# Mutating a nanobody against HadB

The target is beta-hydroxyacyl-[acyl-carrier-protein] dehydratase subunit HadB.

Target sequence: MTVEFETLEKGQQIGERRIEVSRADLVAYAGASGDMNPIHWNEAFARSVGLPNVIAHGMFTMGAAVGLVTEWAGDPGAVVDYQTRFTKPVVVPNAYGTAVEPSTTLTVSGVVGALDAEARTARVDLAVTAPDLSAPDADPASAAPLKVLVKAQAVVRFPH

Starting nanobody, numbered sequentially rather than by an antibody scheme: QVQLVESGGGLVQAGGSLRLSCAASGRTSGIVALAWFRRAPGKEREFVAAINVKDGRTYYTDSVKGRFTISRDHAKNTVSLQMNSLRPEDTAVYYCAAAFFDRRPFNFDLSWGQGTRVTVSA

Modelled complex:
């Protein structure tokens, strides 16, 4: 653990990360997770169910976001609880006929929201946004950010 | 649970037509779209066509546009795929799918039929 429990303060910022997301990332995640729902890789089908475009798996977004916490702690095994609610889809447009170029970005930031000295745990509250790409002509560079996760909270346990 | 039963598959010569049908029964509330997918030998399942049950809009993969028509019989909870000008590359098992979408919590689910075989000979 690169972070000492005794140095933590409520309200302390743990950092910020920008995570680029491509259609290819979602295809790879579908294969690895077994969640082959076509809303994550087929634009025509996604539109047919009322979505604006292809969207990321909720679990993909959740996994990408917790990486801020695990890198800050220096130990992936230190995260002992992680929960969130999915509120808005992460829309991942086609990058002009290529699946490998990123077409959106997750912005992830975290703060220490609670400390438990007896359990030696810190709750990290994550803020996760993505550009609002629901309009057909939306520009990722100028689109307003959407909160795509709410109550995204990771609990980090520190050793003695 | 929803049950989806496909019918209408068979053998047809190139240039011919077939009509596939899919009946949805059981838990059908919450369906937002009905769709057809297909799997050719040695390939992954691919999208063919869908119809949105709220607004009736239809969607097609490029290779079938102008040849295939998806339609829905609202009263019977059935979806059909009229396949005209069939080609050998349309040979596949065709699967009916029902898409469910819930916003509280945000959840998407897809149920599949067992498939019906279409063979298009040269």
């Amino acid at each position: 653990m690169t972070v000492e429990f005794e140095t933590l303060e409520k309200g302390q910022q743990i950092g910020e990360r920008r995570i680029e997301v491509s259609r290819a990332d979602l295809v790879a995640y579908a294969g690895a997770s077994g969640d082959m729902n076509p809303i994550h890789w087929n634009e025509a089908f996604a539109r047919s169910v009322g979505l604006p475009n292809v969207i990321a798996h909720g679990m993909f977004t959740m996994g990408a976001a917790v990486g801020l916490v695990t890198e800050w702690a220096g130990d992936p095994g230190a995260v002992v609880d992680y929960q969130t609610r999915f509120t808005k889809p992460v829309v991942v447009p086609n990058a002009y006929g290529t699946a490998v170029e990123p077409s959106t970005t997750l912005t992830v930031s975290g703060v220490v929201g609670a400390l438990d000295a007896e359990a030696r745990t810190a709750r990290v509250d994550l803020a996760v946004t993505a550009p609002d790409l629901s309009a057909p002509d939306a520009d990722p560079a100028s689109a307003a950010p959407l909160k795509v996760l709410v109550k995204a909270q990771a609990v980090v346990r520190f050793p003695h | 649970q929803v049950q989806l039963v496909e019918s209408g598959g068979g053998l047809v010569q190139a240039g011919g037509s077939l009509r596939l049908s899919c009946a949805a029964s059981g838990r059908t509330s919450g369906i937002v779209a009905l769709a057809w997918f297909r799997r050719a030998p040695g390939k992954e399942r691919e999208f063919v066509a869908a119809i949105n049950v709220k607004d009736g809009r239809t969607y097609y993969t490029d290779s079938v546009k102008g040849r295939f028509t998806i339609s829905r019989d609202h009263a019977k909870n059935t979806v059909s795929l009229q396949m005209n000008s069939l080609r050998p590359e349309d040979t596949a098992v065709y699967y009916c799918a029902a898409a469910f979408f819930d916003r509280r919590p945000f959840n998407f689910d897809l149920s599949w039929g067992q498939g019906t075989r279409v063979t298009v000979s040269a």

Every structure and outcome here reflects a computed view of the interface, and none is a laboratory measurement.

## Alanine 50 to histidine, tyrosine 59 to valine

Q: In the binder's CDR2 loop, Ala50 grazes target Phe45 and Ser48, while Tyr59 rests on target Arg47 and Ser48. How would you characterise these mutations' impact on the bound state?

A: It is predicted to be destabilised, so the start remains the running best. No reliable pose emerges, and neither mutation can be blamed alone.

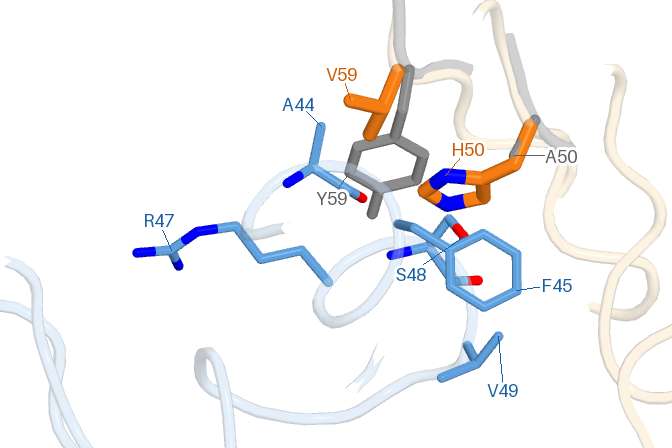
Alanine 50 to histidine and tyrosine 59 to valine, overlaid on the earlier pose, with old side chains gray, new ones orange, and target residues, including Phe45, Arg47 and Ser48, blue. Throughout, dashed lines are the polar contacts of just the one model drawn; the text follows the consensus of the predictions, so the two can differ.

## Tyrosine 59 to glutamine, phenylalanine 106 to tryptophan

Q: Binder Tyr59 lies against target Arg47 and Ser48, and Phe106, in CDR3, against target Ile55, Phe86 and Pro89. Is binding better after these mutations, or not?

A: It is predicted to be worse, with no dependable pose. Losing one ring or enlarging the other could spoil the fit.

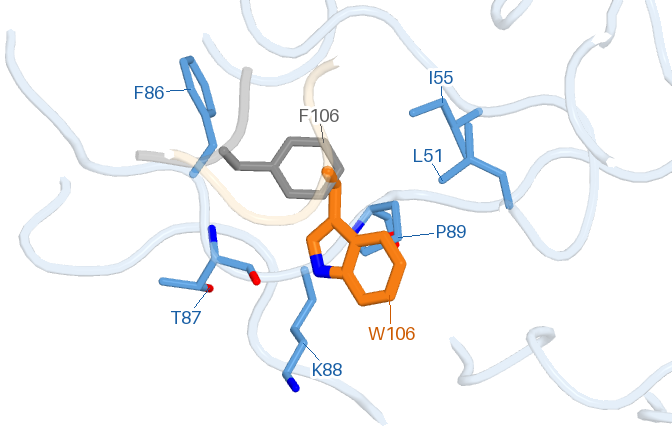
Phenylalanine 106 to tryptophan, overlaid on the earlier pose near target Ile55, Phe86 and Pro89.

## Asparagine 52 to histidine, leucine 110 to isoleucine

Q: Asn52 in CDR2 hydrogen-bonds to the backbone of target Ser48, and Leu110 in CDR3 touches target Pro38 and Phe45. Do these mutations make a better binder?

A: No, a worse one is predicted. The mutant cannot be placed confidently. Histidine may fail to reproduce the hydrogen bond, though its effect is not isolated.

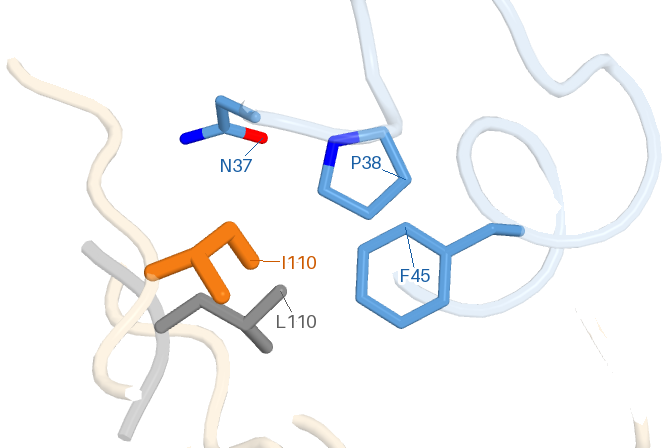
Leucine 110 to isoleucine, beside target Asn37, Pro38 and Phe45.

## Arginine 104 to glutamate

Q: Arg104 in CDR3 has no lasting contact with the target. Claim: this mutant binds better than the running best. Agree or disagree?

A: Agree, it is predicted to bind better and becomes the running best. Glu104 makes no lasting contact either, so contacts do not explain the gain. Reversing the charge may improve longer-range electrostatics.

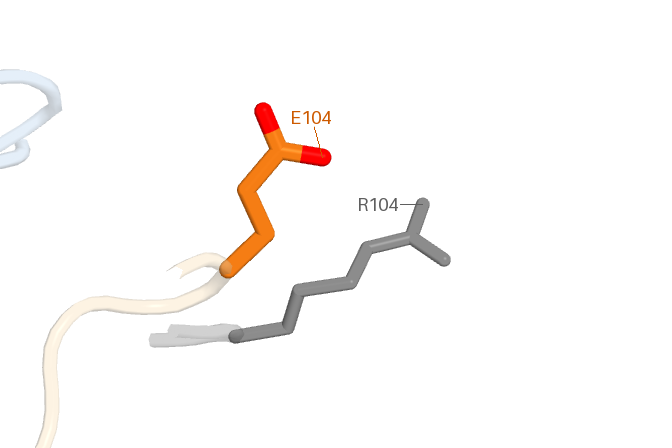
Arginine 104 to glutamate, with no target residue near enough to draw.

## Arginine 103 to glutamate, phenylalanine 108 to isoleucine

Q: In CDR3, Arg103 hydrogen-bonds to the backbone of target Gly50, and Phe108 meets target Asn37, Ile39, Phe45 and Val49. Is this mutant expected to keep, gain or lose binding?

A: It is expected to gain binding, and both mutations carry forward. Ile108 touches target Ile39 and Val49, and its backbone hydrogen-bonds to target Asn37. Glu103 has no stable partner and binder Phe101 leaves target Leu51, but binder Glu104 forms a salt bridge with target Arg85. The loop may settle more comfortably, though neither mutation earns sole credit.

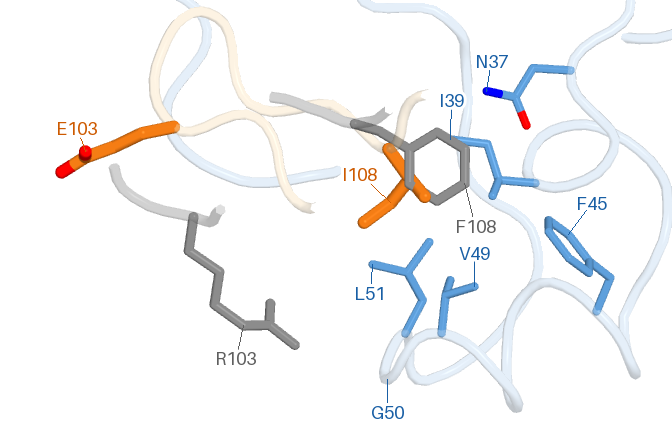
Arginine 103 to glutamate and phenylalanine 108 to isoleucine, with target Asn37, Ile39, Val49 and Gly50.

## Isoleucine 108 to phenylalanine, leucine 110 to proline

Q: Binder Ile108 engages target Asn37, Ile39 and Val49, while Leu110 covers target Pro38 and Phe45. How do these mutations affect the bound state?

A: It is strongly destabilised in the prediction. The hydrogen bond to target Asn37 and the salt bridge disappear, and Pro110 touches only target Pro38. Proline may be too short or rigid here, although the restored phenylalanine could contribute.

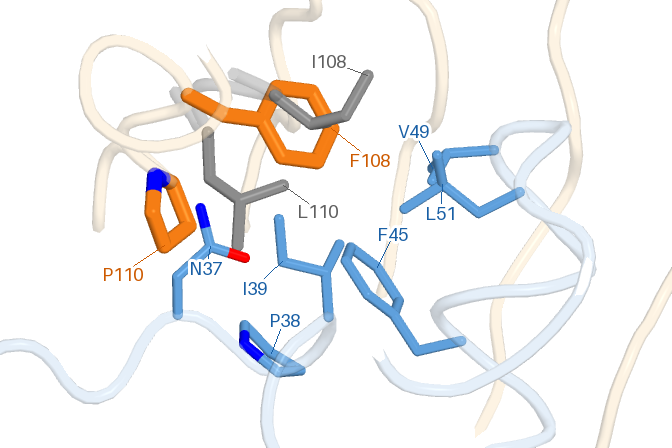
Isoleucine 108 to phenylalanine and leucine 110 to proline, with target Asn37, Pro38, Ile39 and Phe45.

## Proline 105 to serine, leucine 110 to tyrosine

Q: In CDR3, Pro105 only brushes target Phe86, while Leu110 sits on target Pro38 and Phe45. Is binding better afterwards, or not?

A: Predicted binding is far worse, and no trustworthy pose results. Tyrosine may be too bulky for leucine's place, or serine may loosen the loop.

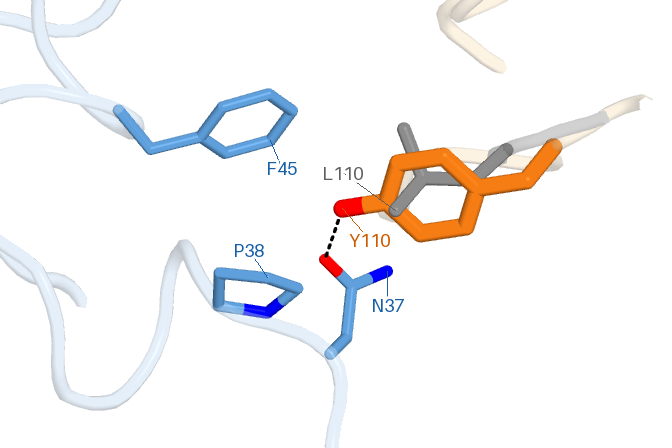
Leucine 110 to tyrosine, near target Asn37, Pro38 and Phe45.

## Aspartate 109 to proline, leucine 110 to isoleucine

Q: Binder Asp109 has no consistent target partner, while its neighbour Leu110 contacts target Pro38 and Phe45. Does this pair make a better binder?

A: Yes, the prediction says it does, and this becomes the running best. Ile110 keeps those contacts and adds target Asn37. Binder Phe106 gains target Thr87 and Lys88 but leaves Leu51, and the Glu104 salt bridge is lost. Pro109 has no consistent partner either, so it may help by stiffening the loop, though it is not tested alone.

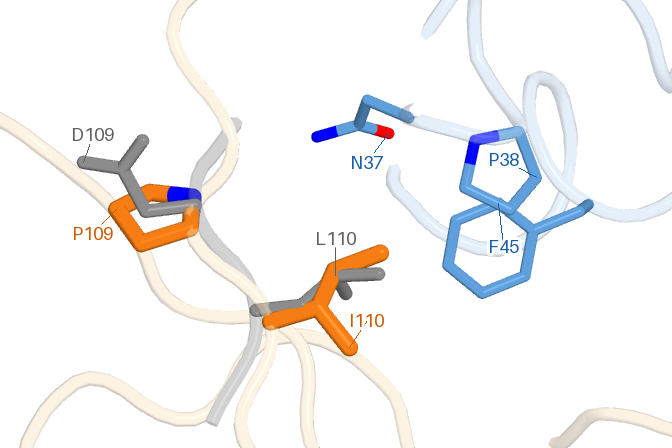
Aspartate 109 to proline and leucine 110 to isoleucine, with target Asn37, Pro38 and Phe45.

## Alanine 35 to tyrosine

Q: Ala35 in CDR1 sits against target Phe45. Claim: this mutant binds better than the running best. Agree or disagree?

A: Disagree; it is predicted to bind far worse, with no convincing pose. Alanine probably leaves room for the target's ring, which tyrosine would crowd out.

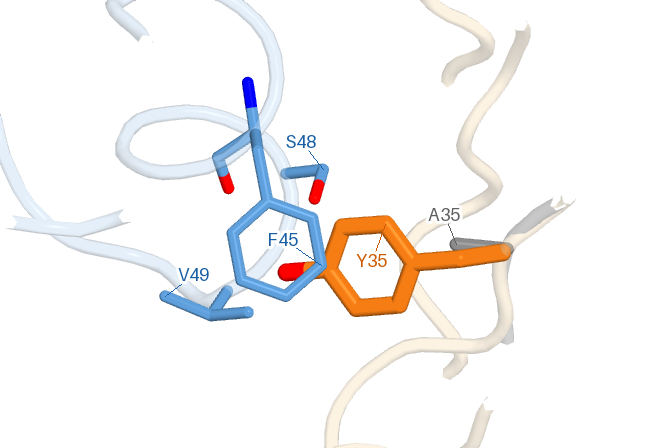
Alanine 35 to tyrosine, overlaid on the earlier pose near target Phe45, Ser48 and Val49.

## Alanine 33 to serine

Q: Ala33 in CDR1 touches target Val49. Should we expect this mutant to keep, gain or lose binding?

A: It is expected to keep about the same binding, and is not carried forward. Ser33 retains target Val49 and adds packing and a hydrogen bond with target Ser48. That bond may only repay the cost of stripping water from the hydroxyl.

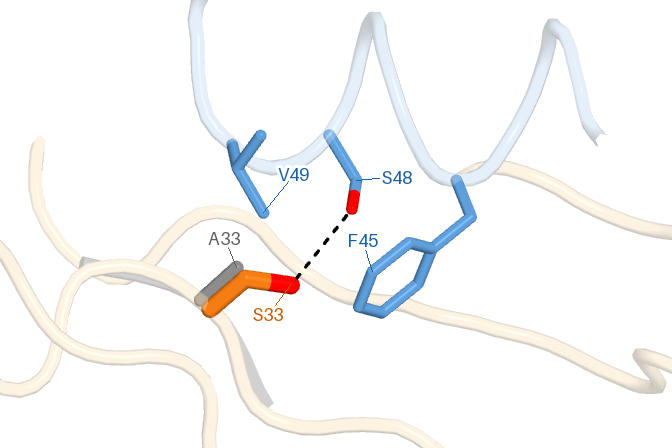
Alanine 33 to serine, beside target Phe45, Ser48 and Val49.

## Asparagine 52 to aspartate

Q: Binder Asn52 hydrogen-bonds to the target backbone at Ser48. How would you characterise this mutation's impact on the bound state?

A: The modelled bound state is destabilised. Asp52 merely skims target Ser48, plausibly because aspartate cannot donate a hydrogen bond to a backbone carbonyl. Elsewhere, binder Phe106 trades target Thr87 and Lys88 for Leu51, and binder Trp112 reaches target Pro38.

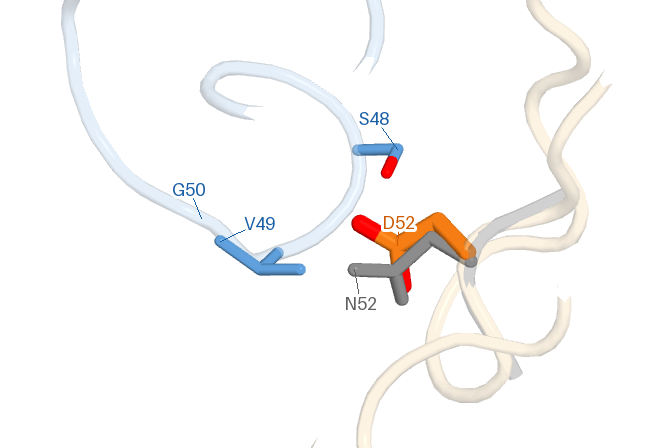
Asparagine 52 to aspartate, with target Ser48, Val49 and Gly50.

## Valine 32 to glutamate, tyrosine 59 to arginine

Q: Val32 in CDR1 touches target Val49, and binder Tyr59 now spans target Ala44, Arg47 and Ser48. Is binding better after these mutations, or not?

A: It is predicted to be much worse. Both positions keep their partners, but Arg59 brings positive charge close to target Arg47, and Glu32 sets a charged side chain against hydrophobic Val49. Either could be costly. Target Pro38 also loses binder Ile110 and gains binder Trp112.

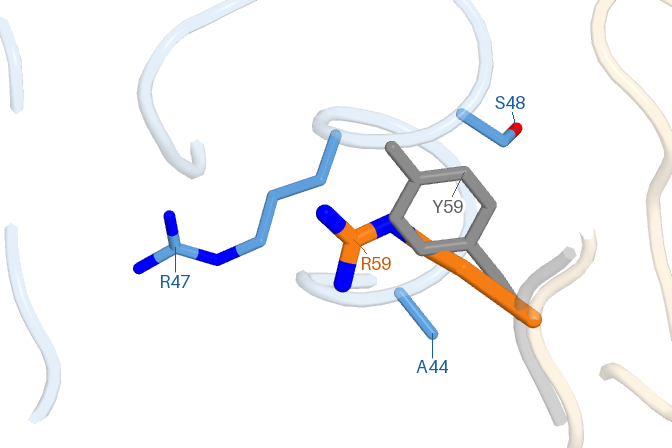
Tyrosine 59 to arginine, near target Ala44, Arg47 and Ser48.

## Aspartate 102 to serine, isoleucine 110 to leucine

Q: In CDR3, Asp102 makes no persistent target contact, and Ile110 touches target Asn37, Pro38 and Phe45. Do these mutations make a better binder?

A: No, predicted binding is about the same, and the running best stands. Ser102 finds no persistent partner, and Leu110 gives up only target Asn37. Leucine and isoleucine seem nearly interchangeable here, unless the serine masks a difference.

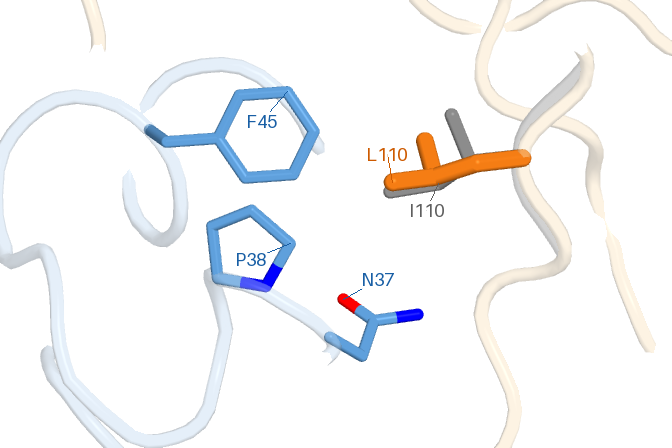
Isoleucine 110 to leucine, beside target Asn37, Pro38 and Phe45.

## Tyrosine 59 to histidine

Q: Binder Tyr59 lies along the target helix at Ala44, Arg47 and Ser48. Claim: histidine improves on the running best. Agree or disagree?

A: Disagree; computed binding is worse. His59 keeps target Arg47 and Ser48 but loses Ala44, suggesting that the smaller, more polar ring covers the helix less well.

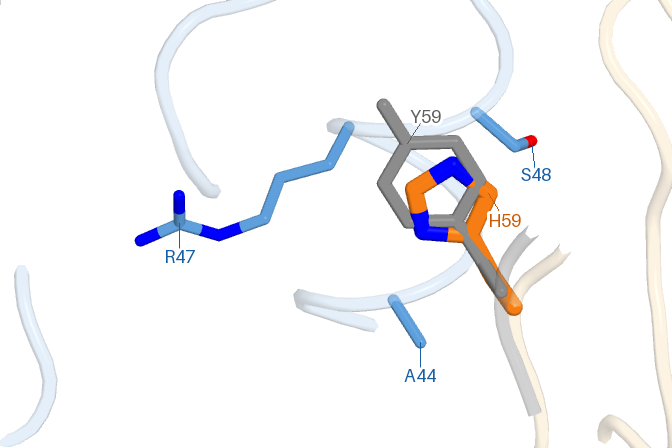
Tyrosine 59 to histidine, with target Ala44, Arg47 and Ser48.

## Alanine 50 to threonine

Q: Binder Ala50 just reaches target Ser48. Is this mutant expected to keep, gain or lose binding?

A: It is expected to lose binding. Thr50 presses on target Phe45 and Ser48 and hydrogen-bonds to the latter, yet binder Phe106 loses target Ile55 and binder Ile110 loses target Pro38. The extra bulk may shift the binder, buying local contacts at the expense of CDR3.

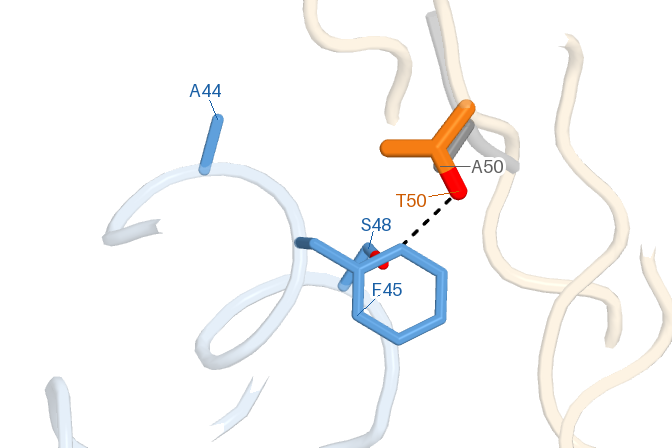
Alanine 50 to threonine, near target Ala44, Phe45 and Ser48.

## Tyrosine 59 to valine, proline 105 to arginine

Q: Binder Tyr59 covers target Ala44, Arg47 and Ser48, while Pro105 grazes target Phe86. What do these mutations do to the bound state?

A: They are predicted to destabilise it greatly. Val59 loses target Arg47, while Arg105 still only grazes Phe86. Binder Ile108 gains target Leu51, but binder Phe106 and Ile110 lose target Ile55 and Pro38, respectively. The missing tyrosine ring is a likely cause, though the arginine may contribute.

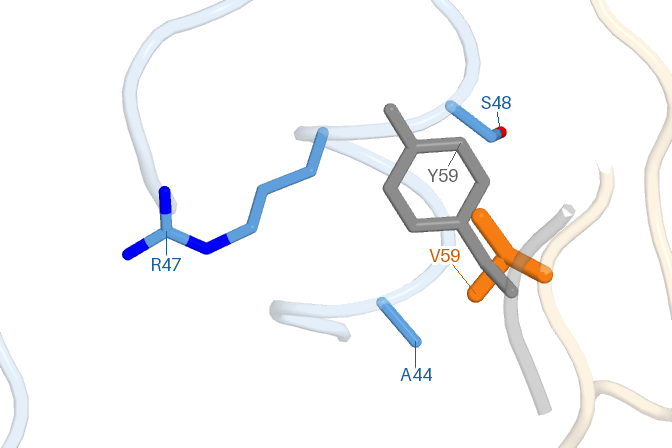
Tyrosine 59 to valine, beside target Ala44, Arg47 and Ser48.

## Proline 105 to isoleucine

Q: Binder Pro105 makes only glancing contact with target Phe86. Is binding better after this mutation, or not?

A: Not better; predicted binding is about unchanged, and the running best stays. Ile105 is similarly peripheral, suggesting that this position does not depend on proline's rigidity.

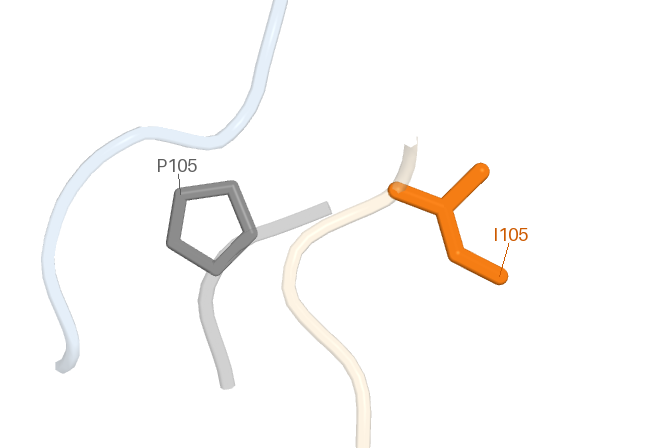
Proline 105 to isoleucine, with the old binder overlaid on the new pose and no target residue near enough to draw.

## What HadB wants from a binder

The overall best carries arginine 103 to glutamate, arginine 104 to glutamate, phenylalanine 108 to isoleucine, aspartate 109 to proline and leucine 110 to isoleucine, all in CDR3. It is predicted to bind far better than the start, with moderate confidence in its interface.

Its sequence: QVQLVESGGGLVQAGGSLRLSCAASGRTSGIVALAWFRRAPGKEREFVAAINVKDGRTYYTDSVKGRFTISRDHAKNTVSLQMNSLRPEDTAVYYCAAAFFDEEPFNIPISWGQGTRVTVSA

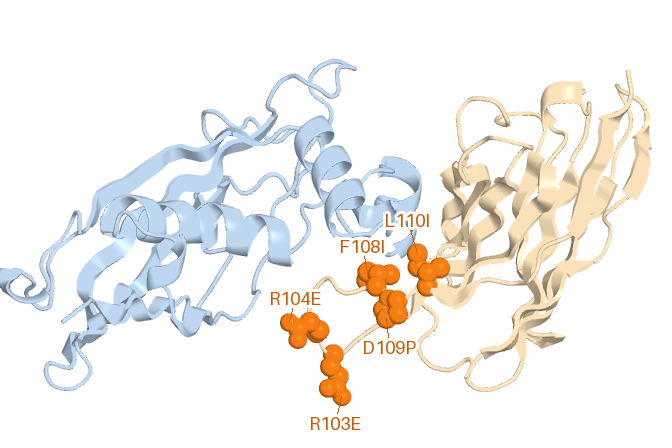
The whole final complex, with the target pale blue, the binder pale orange and side chains that differ from the start as orange spheres.

The predictions favor hydrophobic cover for target Pro38, Ile39, Phe45 and Val49. The binder supplies it through Val32, the untested framework residues Phe37 and Phe47, isoleucine at 108, and isoleucine or leucine at 110. Binder Phe106 extends that cover to target Ile55 and the loop from Thr87 to Pro89.

Against the target helix, they favor small alanines at binder positions 35 and 50, a hydrogen-bonding asparagine at 52 and tyrosine's broad ring at 59. In CDR3, glutamate is preferred to arginine at 104, while Glu103, Ile108 and Pro109 are supported only in combination with other mutations. Binder position 33 tolerates serine, and 105 tolerates isoleucine.

The predictions argue against extra bulk at binder positions 35 and 50, aspartate at 52, and replacing Tyr59. Paired mutations also cast doubt on glutamate at 32, proline or tyrosine at 110, and more positive charge near target Arg47, which already has binder Arg57 close by.